Target, a cytosolic protein (possibly one domain of it): MTVHKQRKNVRDRLVRAEGHLHGIIKMIDEEKECPDILIQIAAVRAALEKAGAIILEDHLEHCLIEAVKSGDIEPQLDELKAALQKLL
Starting binder, a 72-residue minibinder: YNDIDEVLEDYADRSERFTRRKNRLIRKILNLLDKLESAKDSKSSSSSSKSDRDEDELIDVIQEFRDLVRSA

Structure prediction before any mutation:
């Protein structure tokens, strides 16, 4: 089952992004130049986007399994659509 | 080669390609979910075979999404 591996992967990505963000705040306090700060902000944004995509993929897979078991996807449709739209 | 400027452009290109592919797959999934919802409201006699195709395509698109995410 891949859920445990994905959870650790997401957690590790978020921990790295958190530390990276603290470094960006320190760069602002140290008056580092704007292009250097923008590079770091872009890297954090990319890391968060990938973490969110992993969570969404894992959620979609679980919803698909539930729908196959019950024969009905309708109970989860609104939640799925909302989650998908948030990551656009 | 400009060291920093070229690195920035290359990094931005790869990030934008991931975002673009992710969004395309999400939109495909949203469209398929809408189709499956509409098929439930329909009582057409041919709806079961079309619904099976849409379900198969949904599985395929979710696998593409998984592949995108895992290759990153």
């Amino acid at each position: 089952m891949t859920v445990h591996k994905q959870r650790k992967n997401v957690r590790d990505r978020l921990v790295r992004a958190e530390g990276h963000l603290h470094g960006i705040i320190k760069m602002i306090d140290e008056e580092k130049e704007c292009p250097d700060i923008l590079i770091q902000i872009a890297a954090v944004r990319a890391a968060l986007e990938k973490a969110g995509a992993i969570i969404l993929e894992d959620h979609l897979e679980h919803c698909l399994i539930e729908a196959v078991k019950s024969g009905d996807i309708e109970p989860q449709l609104d939640e799925l659509k909302a989650a998908l739209q948030k990551l656009l | 080669y400009n060291d920093i400027d070229e690195v920035l452009e290359d990094y931005a290109d790869r990030s934008e390609r991931f975002t673009r592919r992710k969004n395309r797959l999400i939109r495909k999934i949203l469209n398929l979910l809408d189709k499956l919802e509409s098929a439930k409201d329909s009582k057409s006699s041919s709806s079961s075979s079309k619904s099976d195709r849409d379900e198969d395509e949904l599985i395929d698109v979710i696998q593409e999404f998984r592949d995108l995410v895992r290759s990153a």

The target surface is mostly helical. Greasy residues (Ile39, Ala43, Leu56, Leu60, Leu64, Leu77, Leu84, Leu87) alternate with charged ones, notably Glu49, Glu57, Glu61 and Lys81. The binder's long helix 2 supplies most of the contacts: Ile26, Ile29, Leu30 and Leu33 cover the leucines, while Lys22 pairs with Glu49, and Asp34 and Glu37 pair with Lys81. Helix 3 adds Phe65 over Ala53, Leu56, Glu57 and Leu60, with Arg66 bridging to Glu61.

Every structure and every ranking discussed here is computed; none has been measured. Each mutant is compared with the reference, meaning the best design so far, which at first is the starting binder.

### Mutant 1: Leu8 to Met, Ile59 to Thr

Carrying both edits, this mutant scores level with the reference, which stays in place. Leu8, in the loop before helix 2, rests on the target's Ile39, and Met8 does the same. On helix 3, Ile59 packs against Leu64, whereas Thr59 makes only slight contact. The smaller, more polar Thr probably gives up little because the original contact involves a single residue.

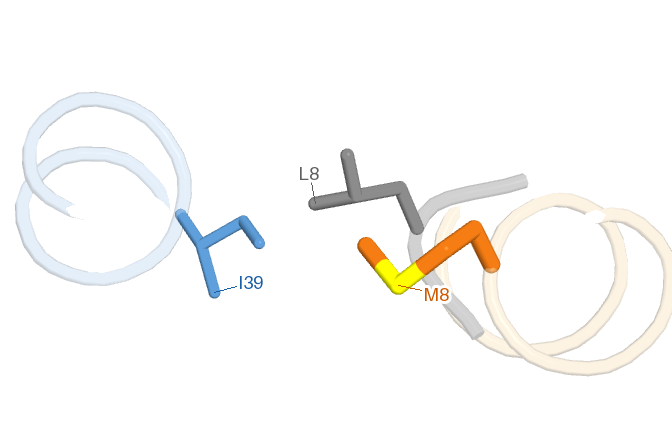
Close-up of Leu8 to Met beside the target's Ile39, with the old side chain gray, the new one orange and the target blue. In every panel, a dashed line is a polar contact in that particular model; a bond that most other predictions lack is treated as absent in the text.

### Mutant 2: Glu37 to Arg, Arg66 to Met

The double mutant ranks worse than the reference and is not carried forward. Late in helix 2, Glu37 packs on Leu77 and forms a salt bridge with Lys81; Arg37 bridges to Asp78 instead and sits near the like-charged Lys81. On helix 3, Met66 touches Glu57, Leu60 and Glu61 but loses Arg66's salt bridge with Glu61. Lost charge pairing may explain the drop, though the two edits cannot be separated.

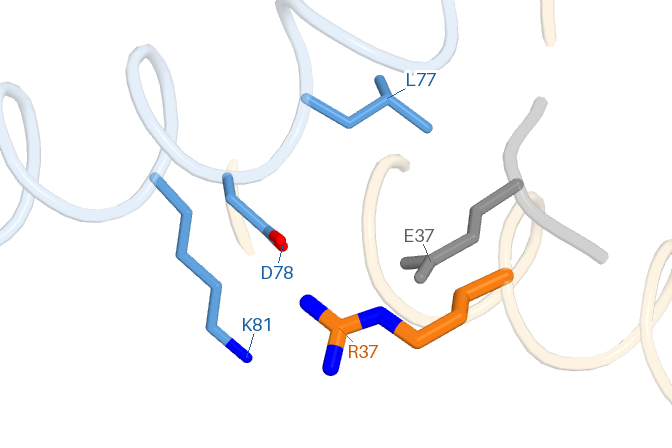
Close-up of Glu37 to Arg with the target's Leu77, Asp78 and Lys81.

### Mutant 3: Ile59 to Phe

Tested alone, this edit is predicted to be harmless: the mutant ranks about equal to the reference, which is kept. Ile59 packs on the target's Leu64 from helix 3, and so does Phe59. The larger aromatic ring brings no additional partner, which is probably why it brings no gain.

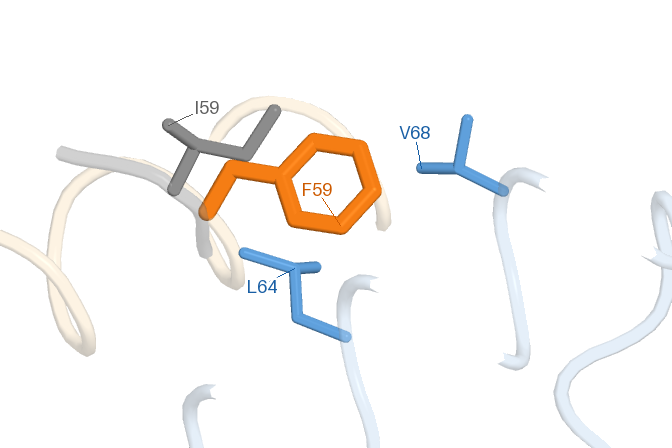
Close-up of Ile59 to Phe with the target's Leu64 and Val68.

### Mutant 4: Leu30 to Pro

This single edit is predicted to be very harmful, scoring far below the reference, which remains unchanged. Leu30 lies in the middle of helix 2 and packs on Lys81, Leu84 and Gln85. With Pro30 the model no longer places the binder reliably, so there are no new contacts to read. Proline disrupts helices, and a break in the binder's main contact helix is the likely cause.

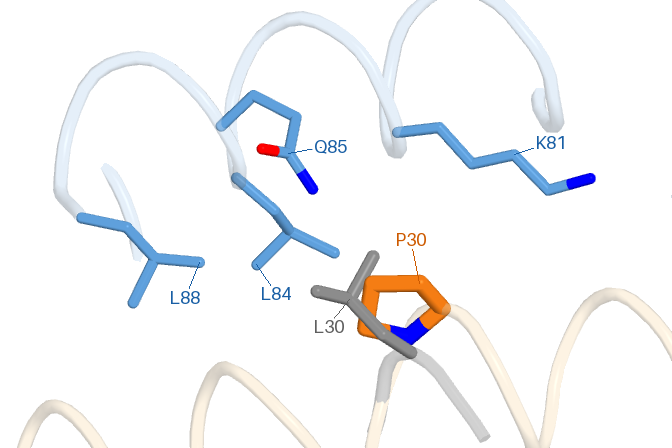
Close-up of Leu30 to Pro with the target's Lys81, Leu84, Gln85 and Leu88.

### Mutant 5: Ala12 to Val

With this one edit the mutant ranks better than the reference and takes its place. Ala12, near the start of helix 2, has no steady contact with the target. Val12 packs on Ile39 and Ala42, and the neighboring Tyr11 now reaches Ala46 as well. A slightly larger nonpolar side chain appears to suit this greasy patch.

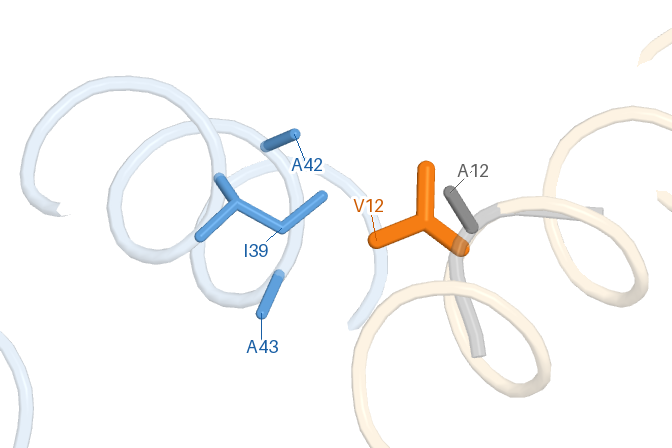
Close-up of Ala12 to Val, the old binder laid onto the new pose, with the target's Ile39, Ala42 and Ala43.

### Mutant 6: Tyr11 to Arg, Ile26 to Leu

Together these edits leave the predicted ranking about where it was, and the Val12 design remains the reference. Tyr11 packs on Ala43 and Ala46, while Arg11 only grazes Ala43. Farther along helix 2, Leu26 keeps all of Ile26's contacts: Leu56, Leu84, Leu87 and Leu88. Ile and Leu are alike in size and polarity, which plausibly makes that exchange easy. Several contacts elsewhere are lost, including a salt bridge from Arg70 to Glu57, yet the ranking hardly moves.

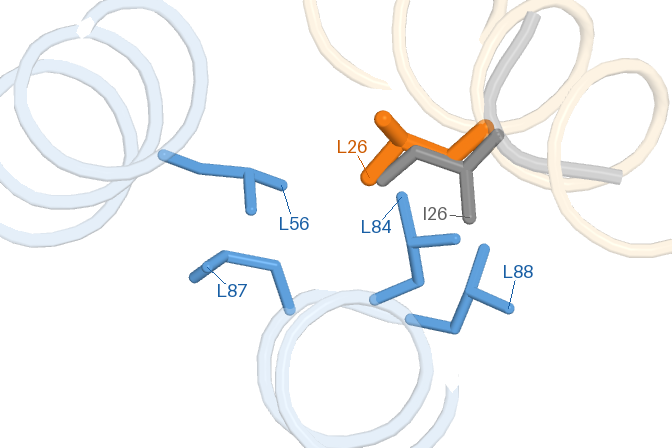
Close-up of Ile26 to Leu with the target's Leu56, Leu84, Leu87 and Leu88.

### Mutant 7: Asn23 to Met, Asp34 to Tyr

This pair is expected to give a much weaker binder, and the reference stands. Both positions are on helix 2: Asn23 packs on Leu88 near the end of the target chain, and Asp34 forms a salt bridge with Lys81. The mutant's pose is too uncertain to show what replaces them. Tyr34 cannot supply the negative charge that pairs with Lys81, which may contribute, but the share of each edit is unknown.

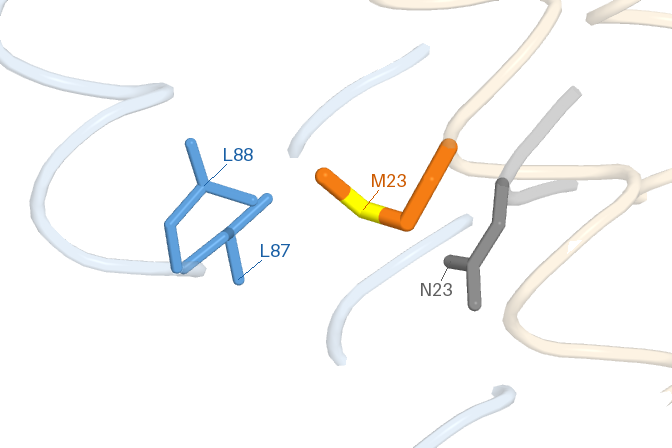
Close-up of Asn23 to Met with the target's Leu87 and Leu88.

### Mutant 8: Lys22 to Arg

Although it preserves the positive charge, this edit ranks worse than the reference and is dropped. Lys22, on helix 2, packs on Glu49, forms a salt bridge with it, and hydrogen-bonds to the backbone of Leu87. Arg22 keeps the bond to Leu87 but loses Glu49. The missing salt bridge is the likeliest reason, so matching charge alone does not make a substitute equivalent.

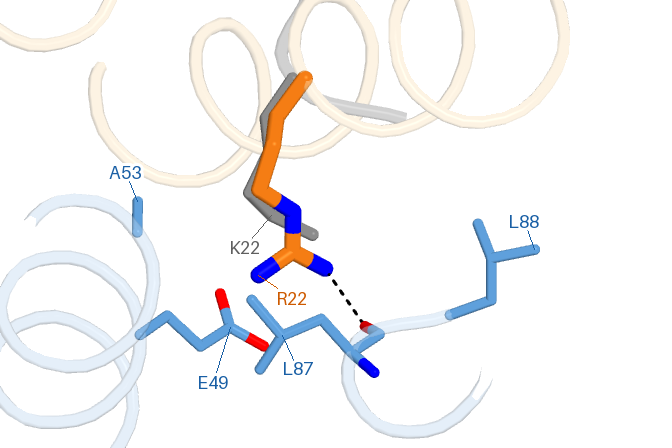
Close-up of Lys22 to Arg with the target's Glu49, Ala53, Leu87 and Leu88.

### Mutant 9: Ile62 to Ala, Ala72 to Asn

The mutant with both edits scores above the reference and becomes the new one. Ile62, on helix 3, has only a light touch on Leu60; Ala62 lightly touches Leu60 and Leu64. At the chain's end, Ala72 has a backbone hydrogen bond to Lys50, which Asn72 exchanges for faint contact with Arg13 and Lys50. Elsewhere, Val12 gains Ala43 and Leu58 gains Leu64. These small changes do not clearly explain the improvement or show which edit matters.

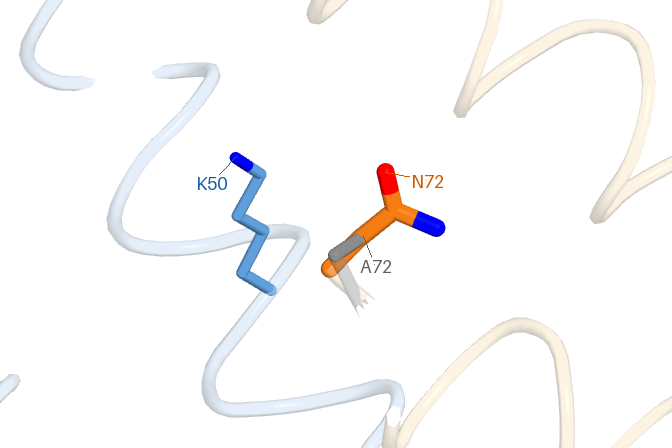
Close-up of Ala72 to Asn with the target's Lys50.

### Mutant 10: Glu9 to Arg, Phe65 to Ile

Here the ranking falls far below the reference, which is retained. Glu9, at the start of helix 2, packs on Ile39, and Arg9 scarcely does. Phe65, on helix 3, covers Leu56, Glu57 and Leu60, but Ile65 keeps only Glu57. The smaller, non-aromatic side chain probably leaves the two leucines less well covered, though Arg9 may also contribute.

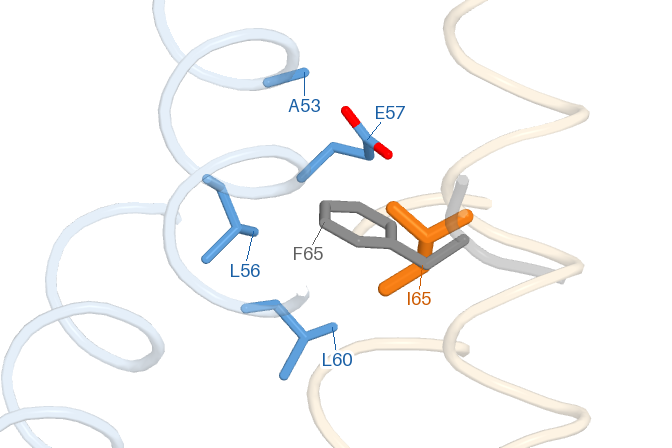
Close-up of Phe65 to Ile with the target's Ala53, Leu56, Glu57 and Leu60.

### Mutant 11: Thr19 to Gly, Leu33 to Tyr

These two helix 2 edits are together predicted to be very harmful, so the reference does not change. Thr19 packs on Glu49 and hydrogen-bonds to it; Gly19, with no side chain, hardly meets it. Leu33 packs on Leu77, Leu80 and Lys81, whereas Tyr33 contacts Leu64, Ile73, Leu77 and Lys81. The bulkier Tyr thus finds partners but loses Leu80. Gly's flexibility within a helix may also hurt, and the pair leaves the cause open.

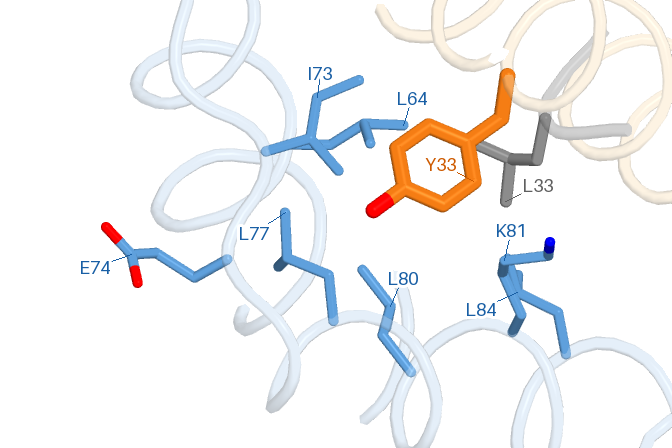
Close-up of Leu33 to Tyr with the target's Leu64, Ile73, Glu74, Leu77, Leu80, Lys81 and Leu84.

### Mutant 12: Leu58 to Phe, Arg70 to Val

Both edits fall on helix 3, and their combination ranks far worse than the reference, which is kept. Leu58 packs on Leu64, and Arg70 forms salt bridges with Glu57 and Glu61. No trustworthy pose is available for the mutant. Val70 carries no charge to pair with those acids, a plausible part of the loss, but the effect of Phe58 cannot be separated from it.

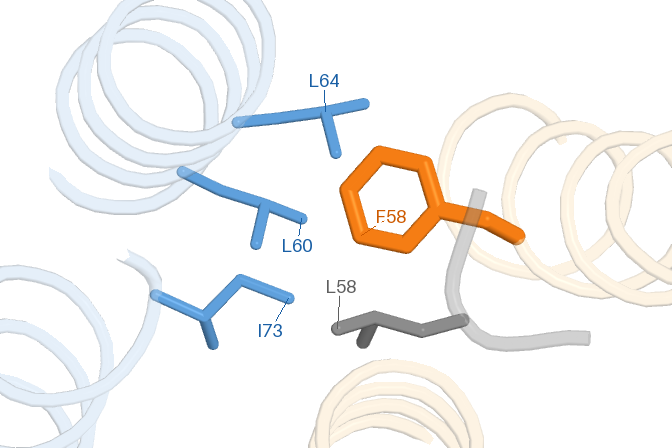
Close-up of Leu58 to Phe with the target's Leu60, Leu64 and Ile73.

### Mutant 13: Ile26 to Trp

Alone, this edit is expected to make a far weaker binder, and the reference holds. Ile26 sits on helix 2 among Leu56, Leu84, Leu87 and Leu88. The model gives no dependable placement with Trp26. Trp is nonpolar enough for such surroundings but much larger than Ile, so crowding is the likely problem; the similarly sized Leu26 kept every one of these contacts.

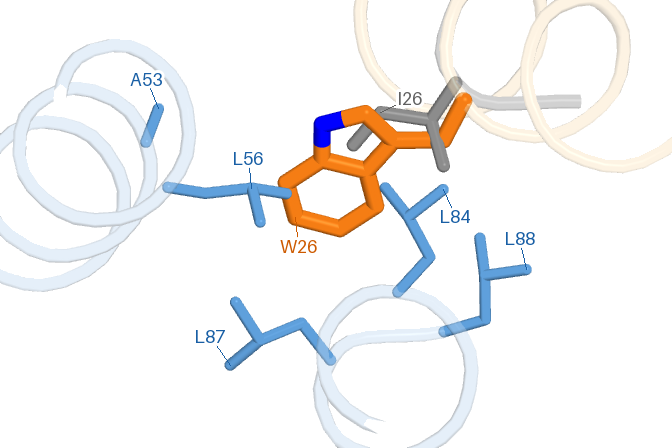
Close-up of Ile26 to Trp with the target's Ala53, Leu56, Leu84, Leu87 and Leu88.

### Mutant 14: Leu8 to Asp, Thr19 to Ile

The two edits together are predicted to be helpful, and this mutant replaces the reference. Asp8 largely gives up Leu8's packing on Ile39. Ile19 loses Thr19's hydrogen bond to Glu49 but packs on both Ala46 and Glu49, as might suit a larger nonpolar side chain. Near the start of the binder, Asp3 gains a salt bridge with Arg16 and contact with His20, while Ile4 reaches Gly23. Tyr11 and Val12 lose some alanine contacts. The gain belongs to the pair.

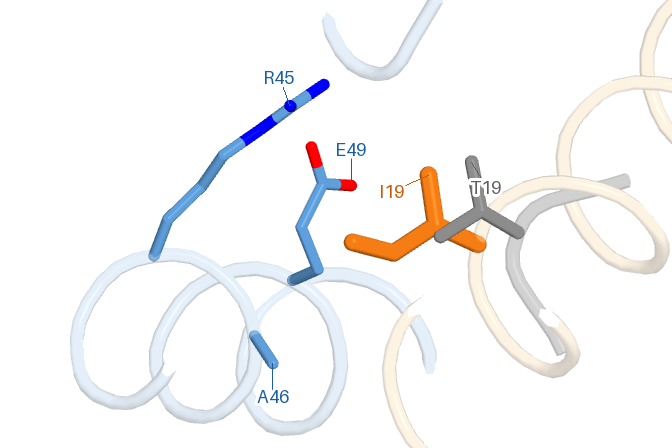
Close-up of Thr19 to Ile with the target's Arg45, Ala46 and Glu49.

### Mutant 15: Glu64 to Gln, Arg66 to Lys

On helix 3, this pair scores about the same as the reference, which stays. Position 64 has no steady target contact with either residue. Arg66 packs on Glu57; Lys66 does too, and adds a salt bridge with Glu61. Keeping the positive charge near these acids probably makes the exchange tolerable.

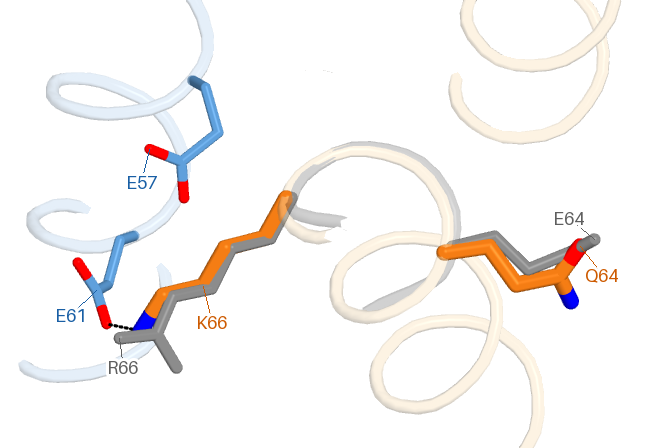
Close-up of Arg66 to Lys and Glu64 to Gln with the target's Glu57 and Glu61.

### Mutant 16: Lys40 to Arg, Ile59 to His

Neither a gain nor a loss is predicted for this pair, and the reference is unchanged. Lys40, at the end of helix 2, forms a salt bridge with Asp72; Arg40 switches to Glu74, bridging to it and packing on it. One acidic partner replaces another, which may be why little changes. Neither Ile59 nor His59 has a steady target contact in this background.

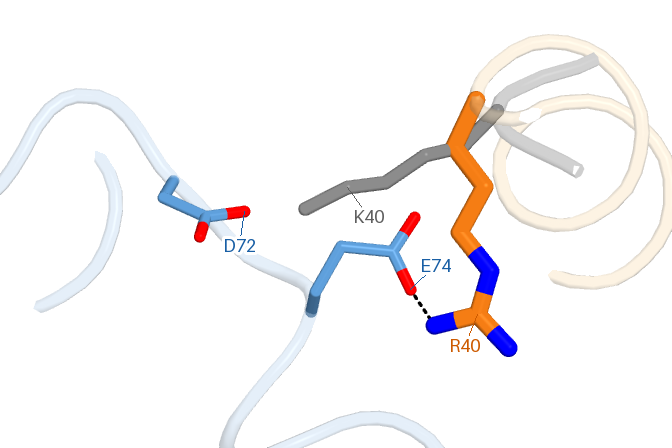
Close-up of Lys40 to Arg with the target's Asp72 and Glu74.

### The final design

The best design is the Asp8 and Ile19 mutant, which also carries Val12, Ala62 and Asn72. It is predicted to rank far above the starting binder.

Final binder: YNDIDEVDEDYVDRSERFIRRKNRLIRKILNLLDKLESAKDSKSSSSSSKSDRDEDELIDVAQEFRDLVRSN

Its modelled interface retains the helix 2 core and gains contacts near the start of the chain: Tyr1 on His22 and Gly23, Asp3 and Glu6 bridging to Arg16, and Ile4 among His20, Gly23, Met27 and Gln40.

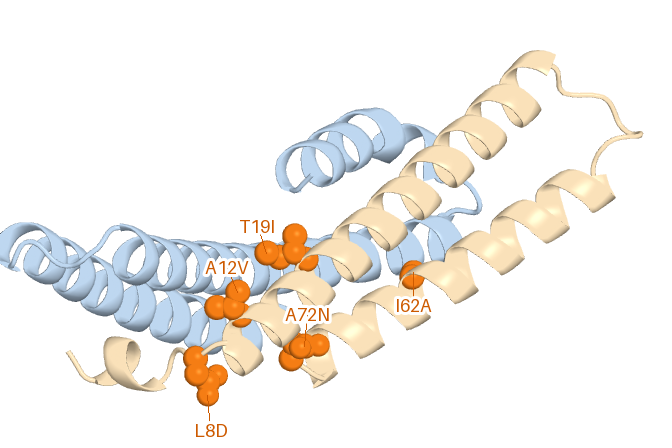
The whole final complex, target pale blue and binder pale orange, with the side chains that differ from the start as orange spheres.

### What this target wants from a binder

The predictions favor an unbroken helix 2 with medium-sized nonpolar side chains facing the target's leucines. Leu30 should not become Pro, and position 26 suits Ile, apparently accepts Leu, but not Trp. Leu33 and Phe65 look worth keeping, though their replacements were tested only in pairs. Near Ile39, Val12 is favored over Ala; Ile19 is promising, but its benefit is not separated from that of Asp8.

Charge needs equal care. Lys22 is preferred over Arg opposite Glu49. Acidic residues at 34 and 37 suit Lys81, and basic ones at 66 and 70 suit Glu57 and Glu61, though the evidence for these four comes from paired edits. Position 59 is permissive, with Thr, Phe and His all ranking about level with Ile. What the predictions advise against is a helix breaker or excess bulk in the core, and the loss of charges that pair with the target.